# Tuning a minibinder against a Panacea domain protein

Target, a Panacea domain-containing protein from Comamonadaceae: MSYSAYAVANAFIRRAKEGKIFNLSPMKLQKLLFFAQAWHIKHTEGHEPLLDDTFARWAHGPVVPSLYHEFKAFGFRDINREATTLAIGPEMDVSVNIPIIPETDHSAWGLVDAIIHKYGRLSATALSAMTHQEGSAWAKKSSDGSPITIEDILADETIK

Starting binder, 86 residues: MRDFFRGRRRLNREEKRLFLSFAFFALSLVLRLRRRRGGRRKRFTEEEKREAFREFEERMKRNGIKDSITQGLLYNLLIFFWRRFE

The predicted pose of the binder on its target:
Amino acid sequence: MSYSAYAVANAFIRRAKEGKIFNLSPMKLQKLLFFAQAWHIKHTEGHEPLLDDTFARWAHGPVVPSLYHEFKAFGFRDINREATTLAIGPEMDVSVNIPIIPETDHSAWGLVDAIIHKYGRLSATALSAMTHQEGSAWAKKSSDGSPITIEDILADETIK
Amino acid sequence: MRDFFRGRRRLNREEKRLFLSFAFFALSLVLRLRRRRGGRRKRFTEEEKREAFREFEERMKRNGIKDSITQGLLYNLLIFFWRRFE
Repeated sequence: MSYSAYAVANAFIRRAKEGKIFNLSPMKLQKLLFFAQAWHIKHTEGHEPLLDDTFARWAHGPVVPSLYHEFKAFGFRDINREATTLAIGPEMDVSVNIPIIPETDHSAWGLVDAIIHKYGRLSATALSAMTHQEGSAWAKKSSDGSPITIEDILADETIK
Repeated sequence: MRDFFRGRRRLNREEKRLFLSFAFFALSLVLRLRRRRGGRRKRFTEEEKREAFREFEERMKRNGIKDSITQGLLYNLLIFFWRRFE
């Protein structure tokens, strides 16, 4: 099952509000999302991504651009609100929604919690450095904004 | 993609006017950049993306938009047109 990057981000933000993640800055969020995606892709052998959005190769590692713009106002500070989306209905009925992972999706929440257990105590800088390691999906090209593909992640020697 | 949602808030008339104004601006901006690009490339460069976001941010500042939730929603408008016309 694939979710929008916003829904998965909101799962991590909820855990941070519960005290399960310290220092959830925009950069740390992006890296935790990338590792969640990468582990999920490895687990499903590339058949299904967790996030339905693509990570781009930016200077500090993998980034989902829409989420960058959503939260960039926080800078290096902790995110203290959920990501939101617009829905446009009939007669220009516009509404604001909060995408989520439903509580009944125990598999998706299990993955989120496993990522928090493995990576959640690391700093944003440490996580960023891990994405730059030789053999990583990010390192296959320069930081040119190119997409990190499912094939790149499957070949990533550093996700173990 | 299948998303689930918590809560739904409808925009009032004034909020809709604000978002429609920015939707028109975003569309005009993206189309101007696409025209400048010509027909050869299928994607905008990182420099073109930075230019678009800078102009969008300048318009938000001129309209006194400080709220991070409103800013995020308005960025979604630019990204929507960006993906549609890239």

The binder's first strand pairs with the target's strand from V94 to I100. Its second and third helices face target H69 and K72, and the third also reaches target D53, R81 and T84 to L86.

All structures and effects here are computed, and none is confirmed by experiment. Each mutant is compared with the working design, the best so far. Swaps name binder residues, and their contact partners belong to the target.

## The paired strand and its flanking helices

What does F4E + F53L + E57R + Q71E do to the starting binder?

Prediction: Affinity increases in the model, and this becomes the working design. Binder E4 keeps the backbone hydrogen bond to target I100 and rests against I100 and P102, giving up Y3. L53 still touches target H69, while position 71 has no steady partner before or after. R57 replaces a salt bridge to target K72 with a nearby like charge, so the contacts do not readily explain the gain.

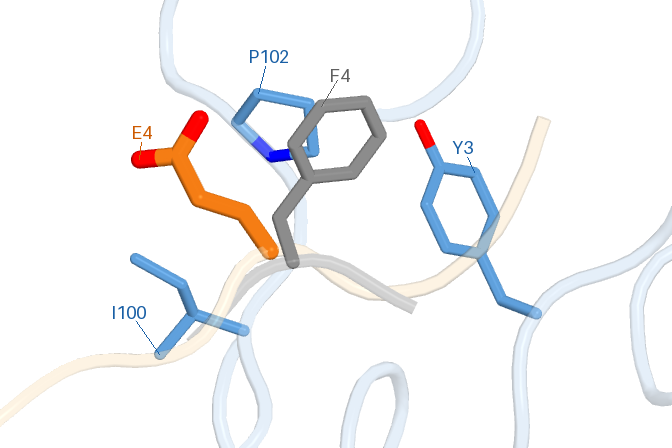
F4E beside target Y3, I100 and P102, with the old side chain gray, the new one orange and target residues blue. These views use one predicted model apiece and draw its polar contacts as dashes; only those that persist from model to model count as bonds in the text.

How does E4D + L11A fare?

Prediction: The pair is predicted to diminish binding, and the complex cannot be placed reliably. Both swaps shorten side chains at the ends of the pairing, where E4 meets target I100 and P102, and L11 covers V94 to V96. Reduced packing is a plausible cause.

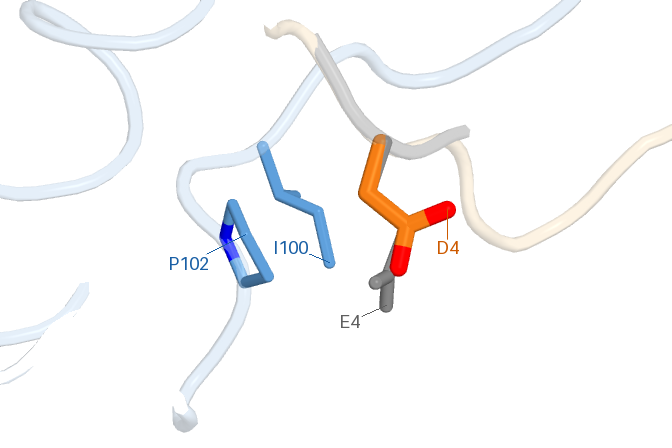
E4D with target I100 and P102.

What follows from F5S + R83G?

Prediction: Predicted affinity decreases sharply, with no trustworthy pose. Serine removes the ring lying against target N97 and P99. Glycine removes the charge paired with target D53 and may loosen the third helix. Either could account for the drop.

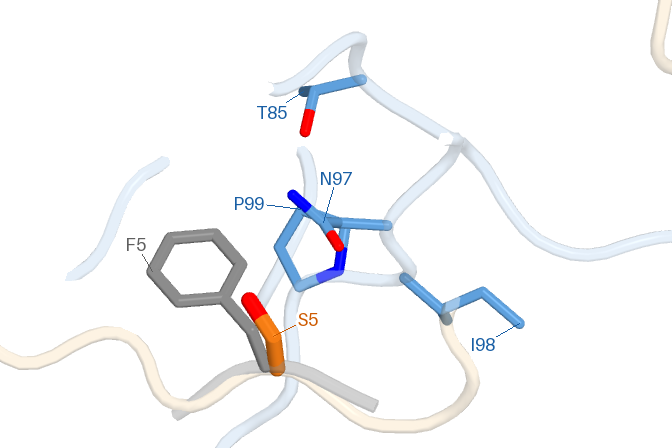
F5S with target T85, N97, I98 and P99.

What about E4M + R8T + R10Q + I79V?

Prediction: Modelled affinity decreases, and the binder's position is uncertain. In the working design, R8 and R10 both form salt bridges with target D93, which neutral replacements cannot do. The contacts of E4 with target I100 and P102, and of I79 with S66, may also suffer.

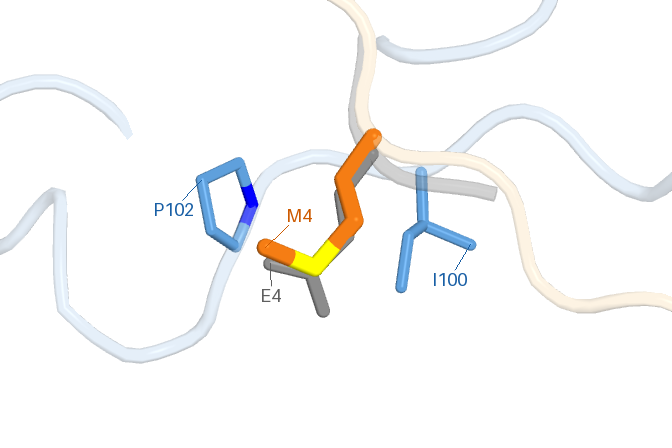
E4M with target I100 and P102.

Does E4A + Y75E help or hurt?

Prediction: These swaps are expected to diminish binding, leaving no dependable pose. Alanine offers little surface to target I100 and P102. Glutamate could in principle attract target K72, but it lacks the broad ring that Y75 lays against H69 and K72.

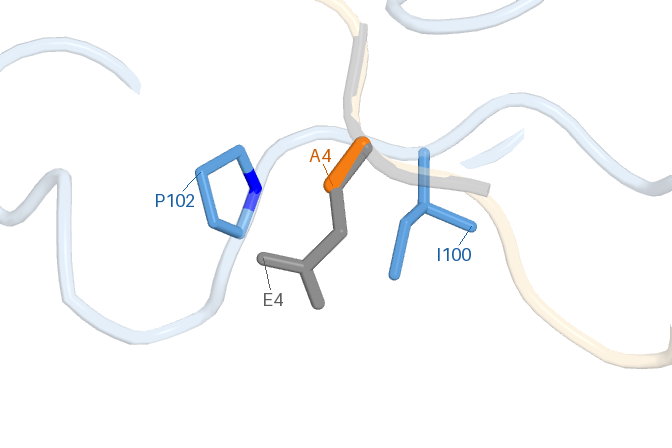
E4A with target I100 and P102.

What happens with R8L + F19L?

Prediction: This mutant is predicted to boost binding and becomes the working design. R8 had a salt bridge to target D93 and contacts with S95 and N97. L8 instead nestles against V96 and forms a backbone hydrogen bond with it, suggesting a shift in the strand that suits a hydrophobic side chain. L19 keeps the contact with target L86, although binder L77 loses its own.

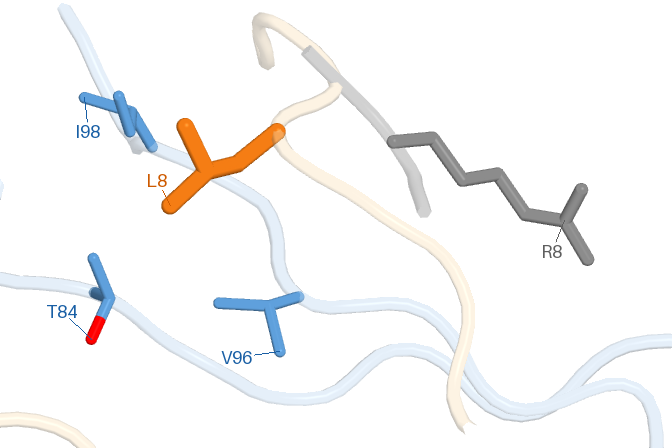
R8L with target T84, V96 and I98, the old binder laid onto the new pose.

## The helical face and the neighboring strand

How does the design respond to F5Y + L53Y + S68W + I69T?

Prediction: Computed affinity decreases. Y5 preserves the contacts with target N97 and P99, while Y53 and T69 add hydrogen bonds to target H69 and R81, respectively. Bulky W68, however, abandons serine's hydrogen bonding to R81 and leans on target A73 and F74. That trade may outweigh the additions.

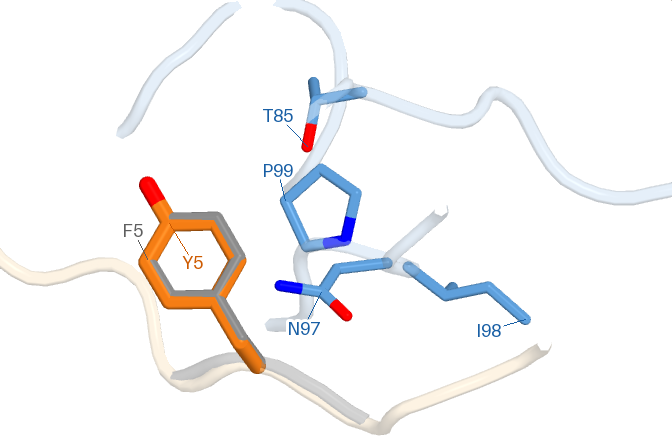
F5Y with target T85, N97, I98 and P99.

What is the effect of L8F + E71R?

Prediction: A steep decrease in affinity is predicted, and no reliable complex emerges. Phenylalanine may be too bulky for leucine's place against target V96. E71 only grazes target A73, but reversing its charge near a surface bearing K72 and R81 could also be costly.

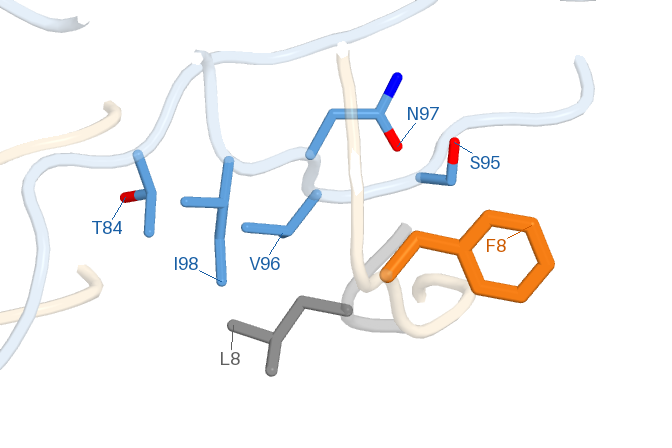
L8F with target T84, S95, V96, N97 and I98.

Where does L73G + Y75F + N76W + I79M lead?

Prediction: Together they are predicted to diminish binding. L73 covered target T85, L86 and V96, whereas glycine just brushes L86. Position 76 loses its hydrogen bonds to target Y6 and E70, and positions 75 and 79 no longer hold steadily to H69 and its neighbors. Binder S68 and I69 also leave target R81. The third helix appears to shift, and new contacts with target V94 and V96 do not make up for it.

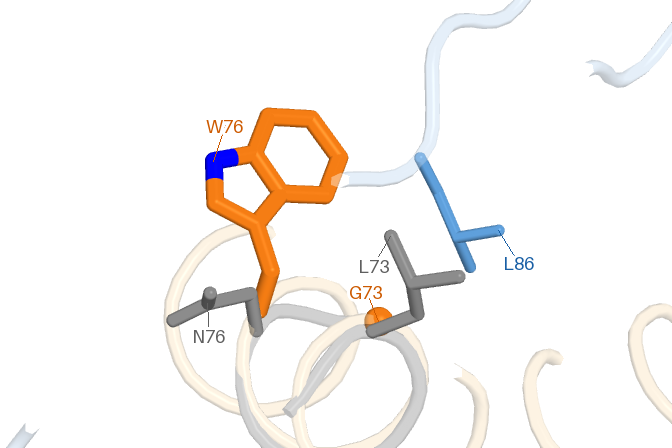
L73G and N76W with target L86, the old binder laid onto the new pose.

What does F5L + R43L change?

Prediction: Predicted affinity decreases. L5 still reaches target N97 and P99, though with a smaller side chain. L43 cannot reproduce arginine's hydrogen bond to the backbone of target G145 and finds no lasting partner, so this loop contact may matter.

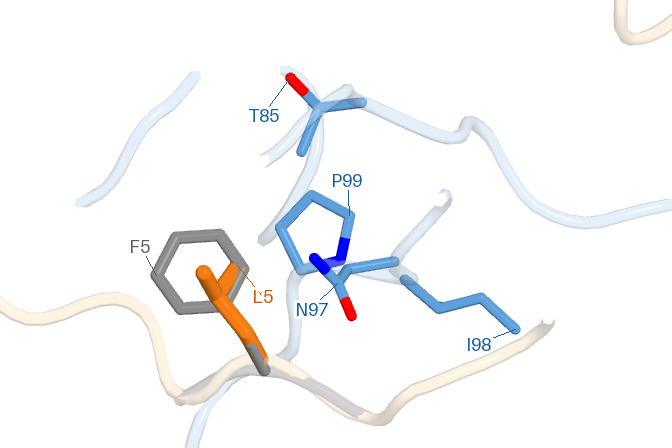
F5L with target T85, N97, I98 and P99.

And L19F + S68N?

Prediction: The model expects the pair to diminish binding. The restored F19 meets target L86, as leucine does. N68 only skims target A73 and R81, where serine made hydrogen bonds to R81, making that loss the more visible explanation.

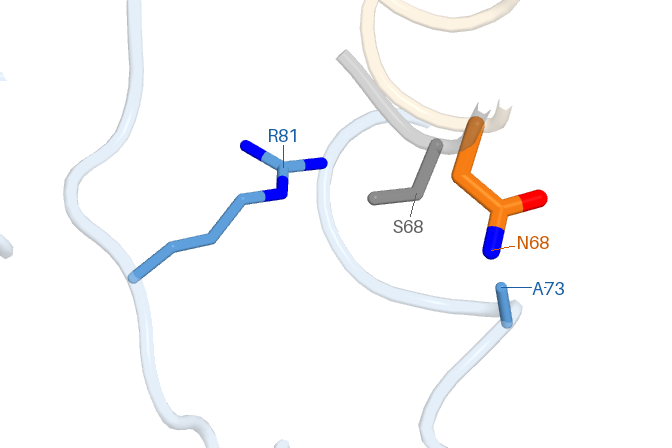
S68N with target A73 and R81.

## The strand ends and the helix contacts

What comes of F5Y + L11Y + E46Q + R57E?

Prediction: Modelled affinity decreases greatly, and the pose is unreliable. Y11 may crowd the spot where leucine fits against target L86 and V94. Y5 adds a hydroxyl near target N97 and P99, and E46 had only faint contact with D144 and G145. E57 removes the like charge beside target K72, but any benefit fails to rescue the combination.

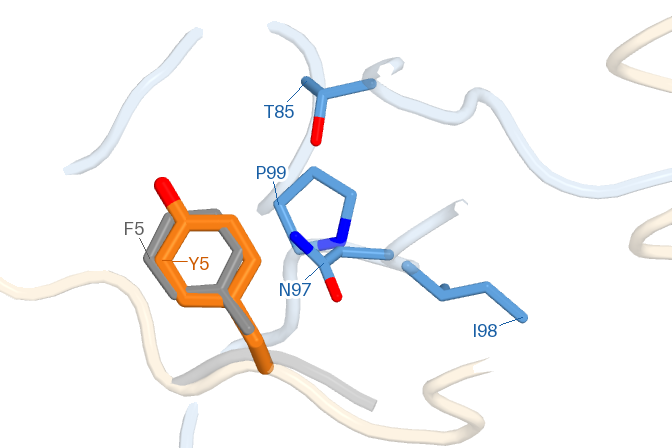
F5Y with target T85, N97, I98 and P99.

How does F5L + I79V compare?

Prediction: The two smaller side chains are predicted to diminish binding. L5 keeps target P99 but this time loses N97, and V79 keeps target H69 but loses S66. Both seem to leave less surface covered.

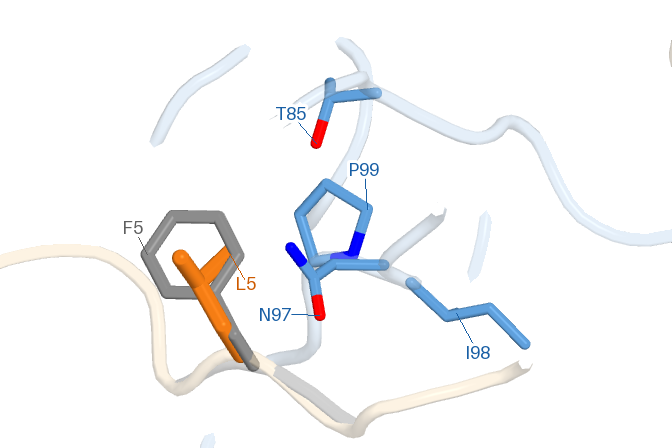
F5L with target T85, N97, I98 and P99.

What does E4L + L53S bring?

Prediction: Expected affinity decreases substantially, without a credible pose. Leucine removes the charge beside target I100 and P102, while serine is probably too short to lie against target H69 as L53 does. Their contributions cannot be separated.

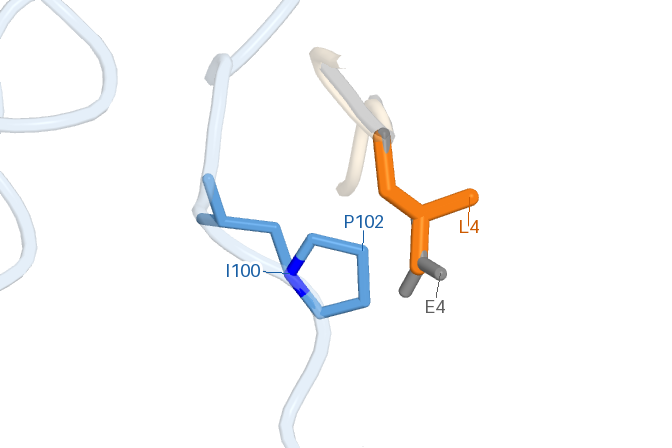
E4L with target I100 and P102.

What is the result of E4D + S68D?

Prediction: This pair is predicted to diminish binding. D4 retains its contacts with target I100 and P102, but neighboring binder D3 loses P99. D68 exchanges serine's hydrogen bonding for a salt bridge with target R81. An exposed salt bridge may be worth less than the fit it replaces.

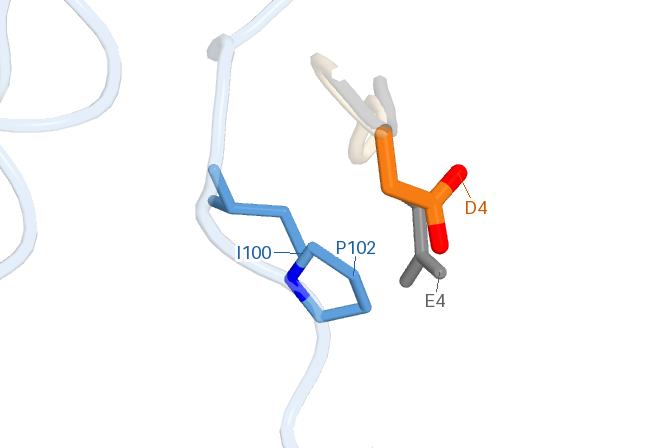
E4D with target I100 and P102.

How does L53H + N76Q fare?

Prediction: Predicted affinity increases, and this becomes the working design. H53 stays against target H69 and adds a hydrogen bond. N76 bonded to target Y6 and E70. The longer Q76 keeps the E70 bond, lies against Y6 and T85, and hydrogen bonds to T85 and the backbone of T84. Binder I79 loses target H69. Glutamine's reach may explain the gain, though neither swap is tested alone.

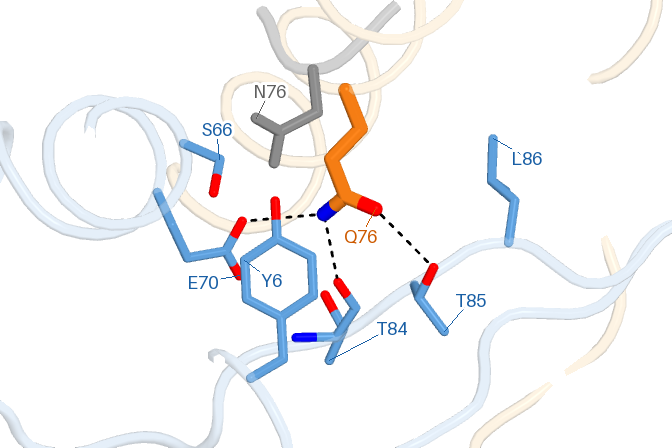
N76Q with target Y6, S66, E70, T84, T85 and L86.

## What this target wants

The best design carries F4E + R8L + F19L + L53H + E57R + Q71E + N76Q. Its modelled interface is confident, and its predicted affinity is far higher than the starting binder's.

Final binder: MRDEFRGLRRLNREEKRLLLSFAFFALSLVLRLRRRRGGRRKRFTEEEKREAHREFRERMKRNGIKDSITEGLLYQLLIFFWRRFE

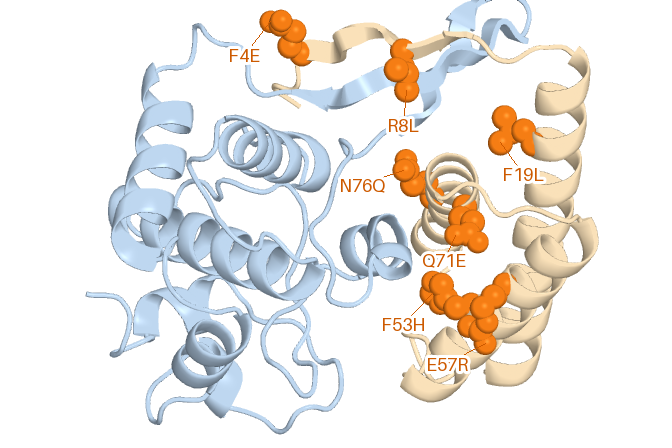
The final complex, with the target pale blue, the binder pale orange and side chains that differ from the start as orange spheres.

Every mutant combines swaps, so preferences at single positions are inferences. Along the strand, the predictions favor backbone pairing with target V94, V96, I98 and I100. Binder E4 and the ring of F5 cover the end around target P99 and P102, with leucines at 8 and 11 against V96 and V94. Binder R6 and R10 supply salt bridges to target E82 and D93.

On the helices, the predictions favor hydrophobic L19 and L73 against target L86, H53 and Y75 against H69, and I79 against S66. The polar contacts call for a small serine at 68 beside target R81, a long amide at 76 reaching E70, T84 and T85, and arginine at 83 opposite target D53.

The predictions disfavor combinations that shrink binder positions 5, 11, 73 or 79, put aromatic rings at 8, 11, 68 or 76, or replace E4 or S68. An added hydrogen bond or salt bridge does not by itself ensure higher predicted affinity.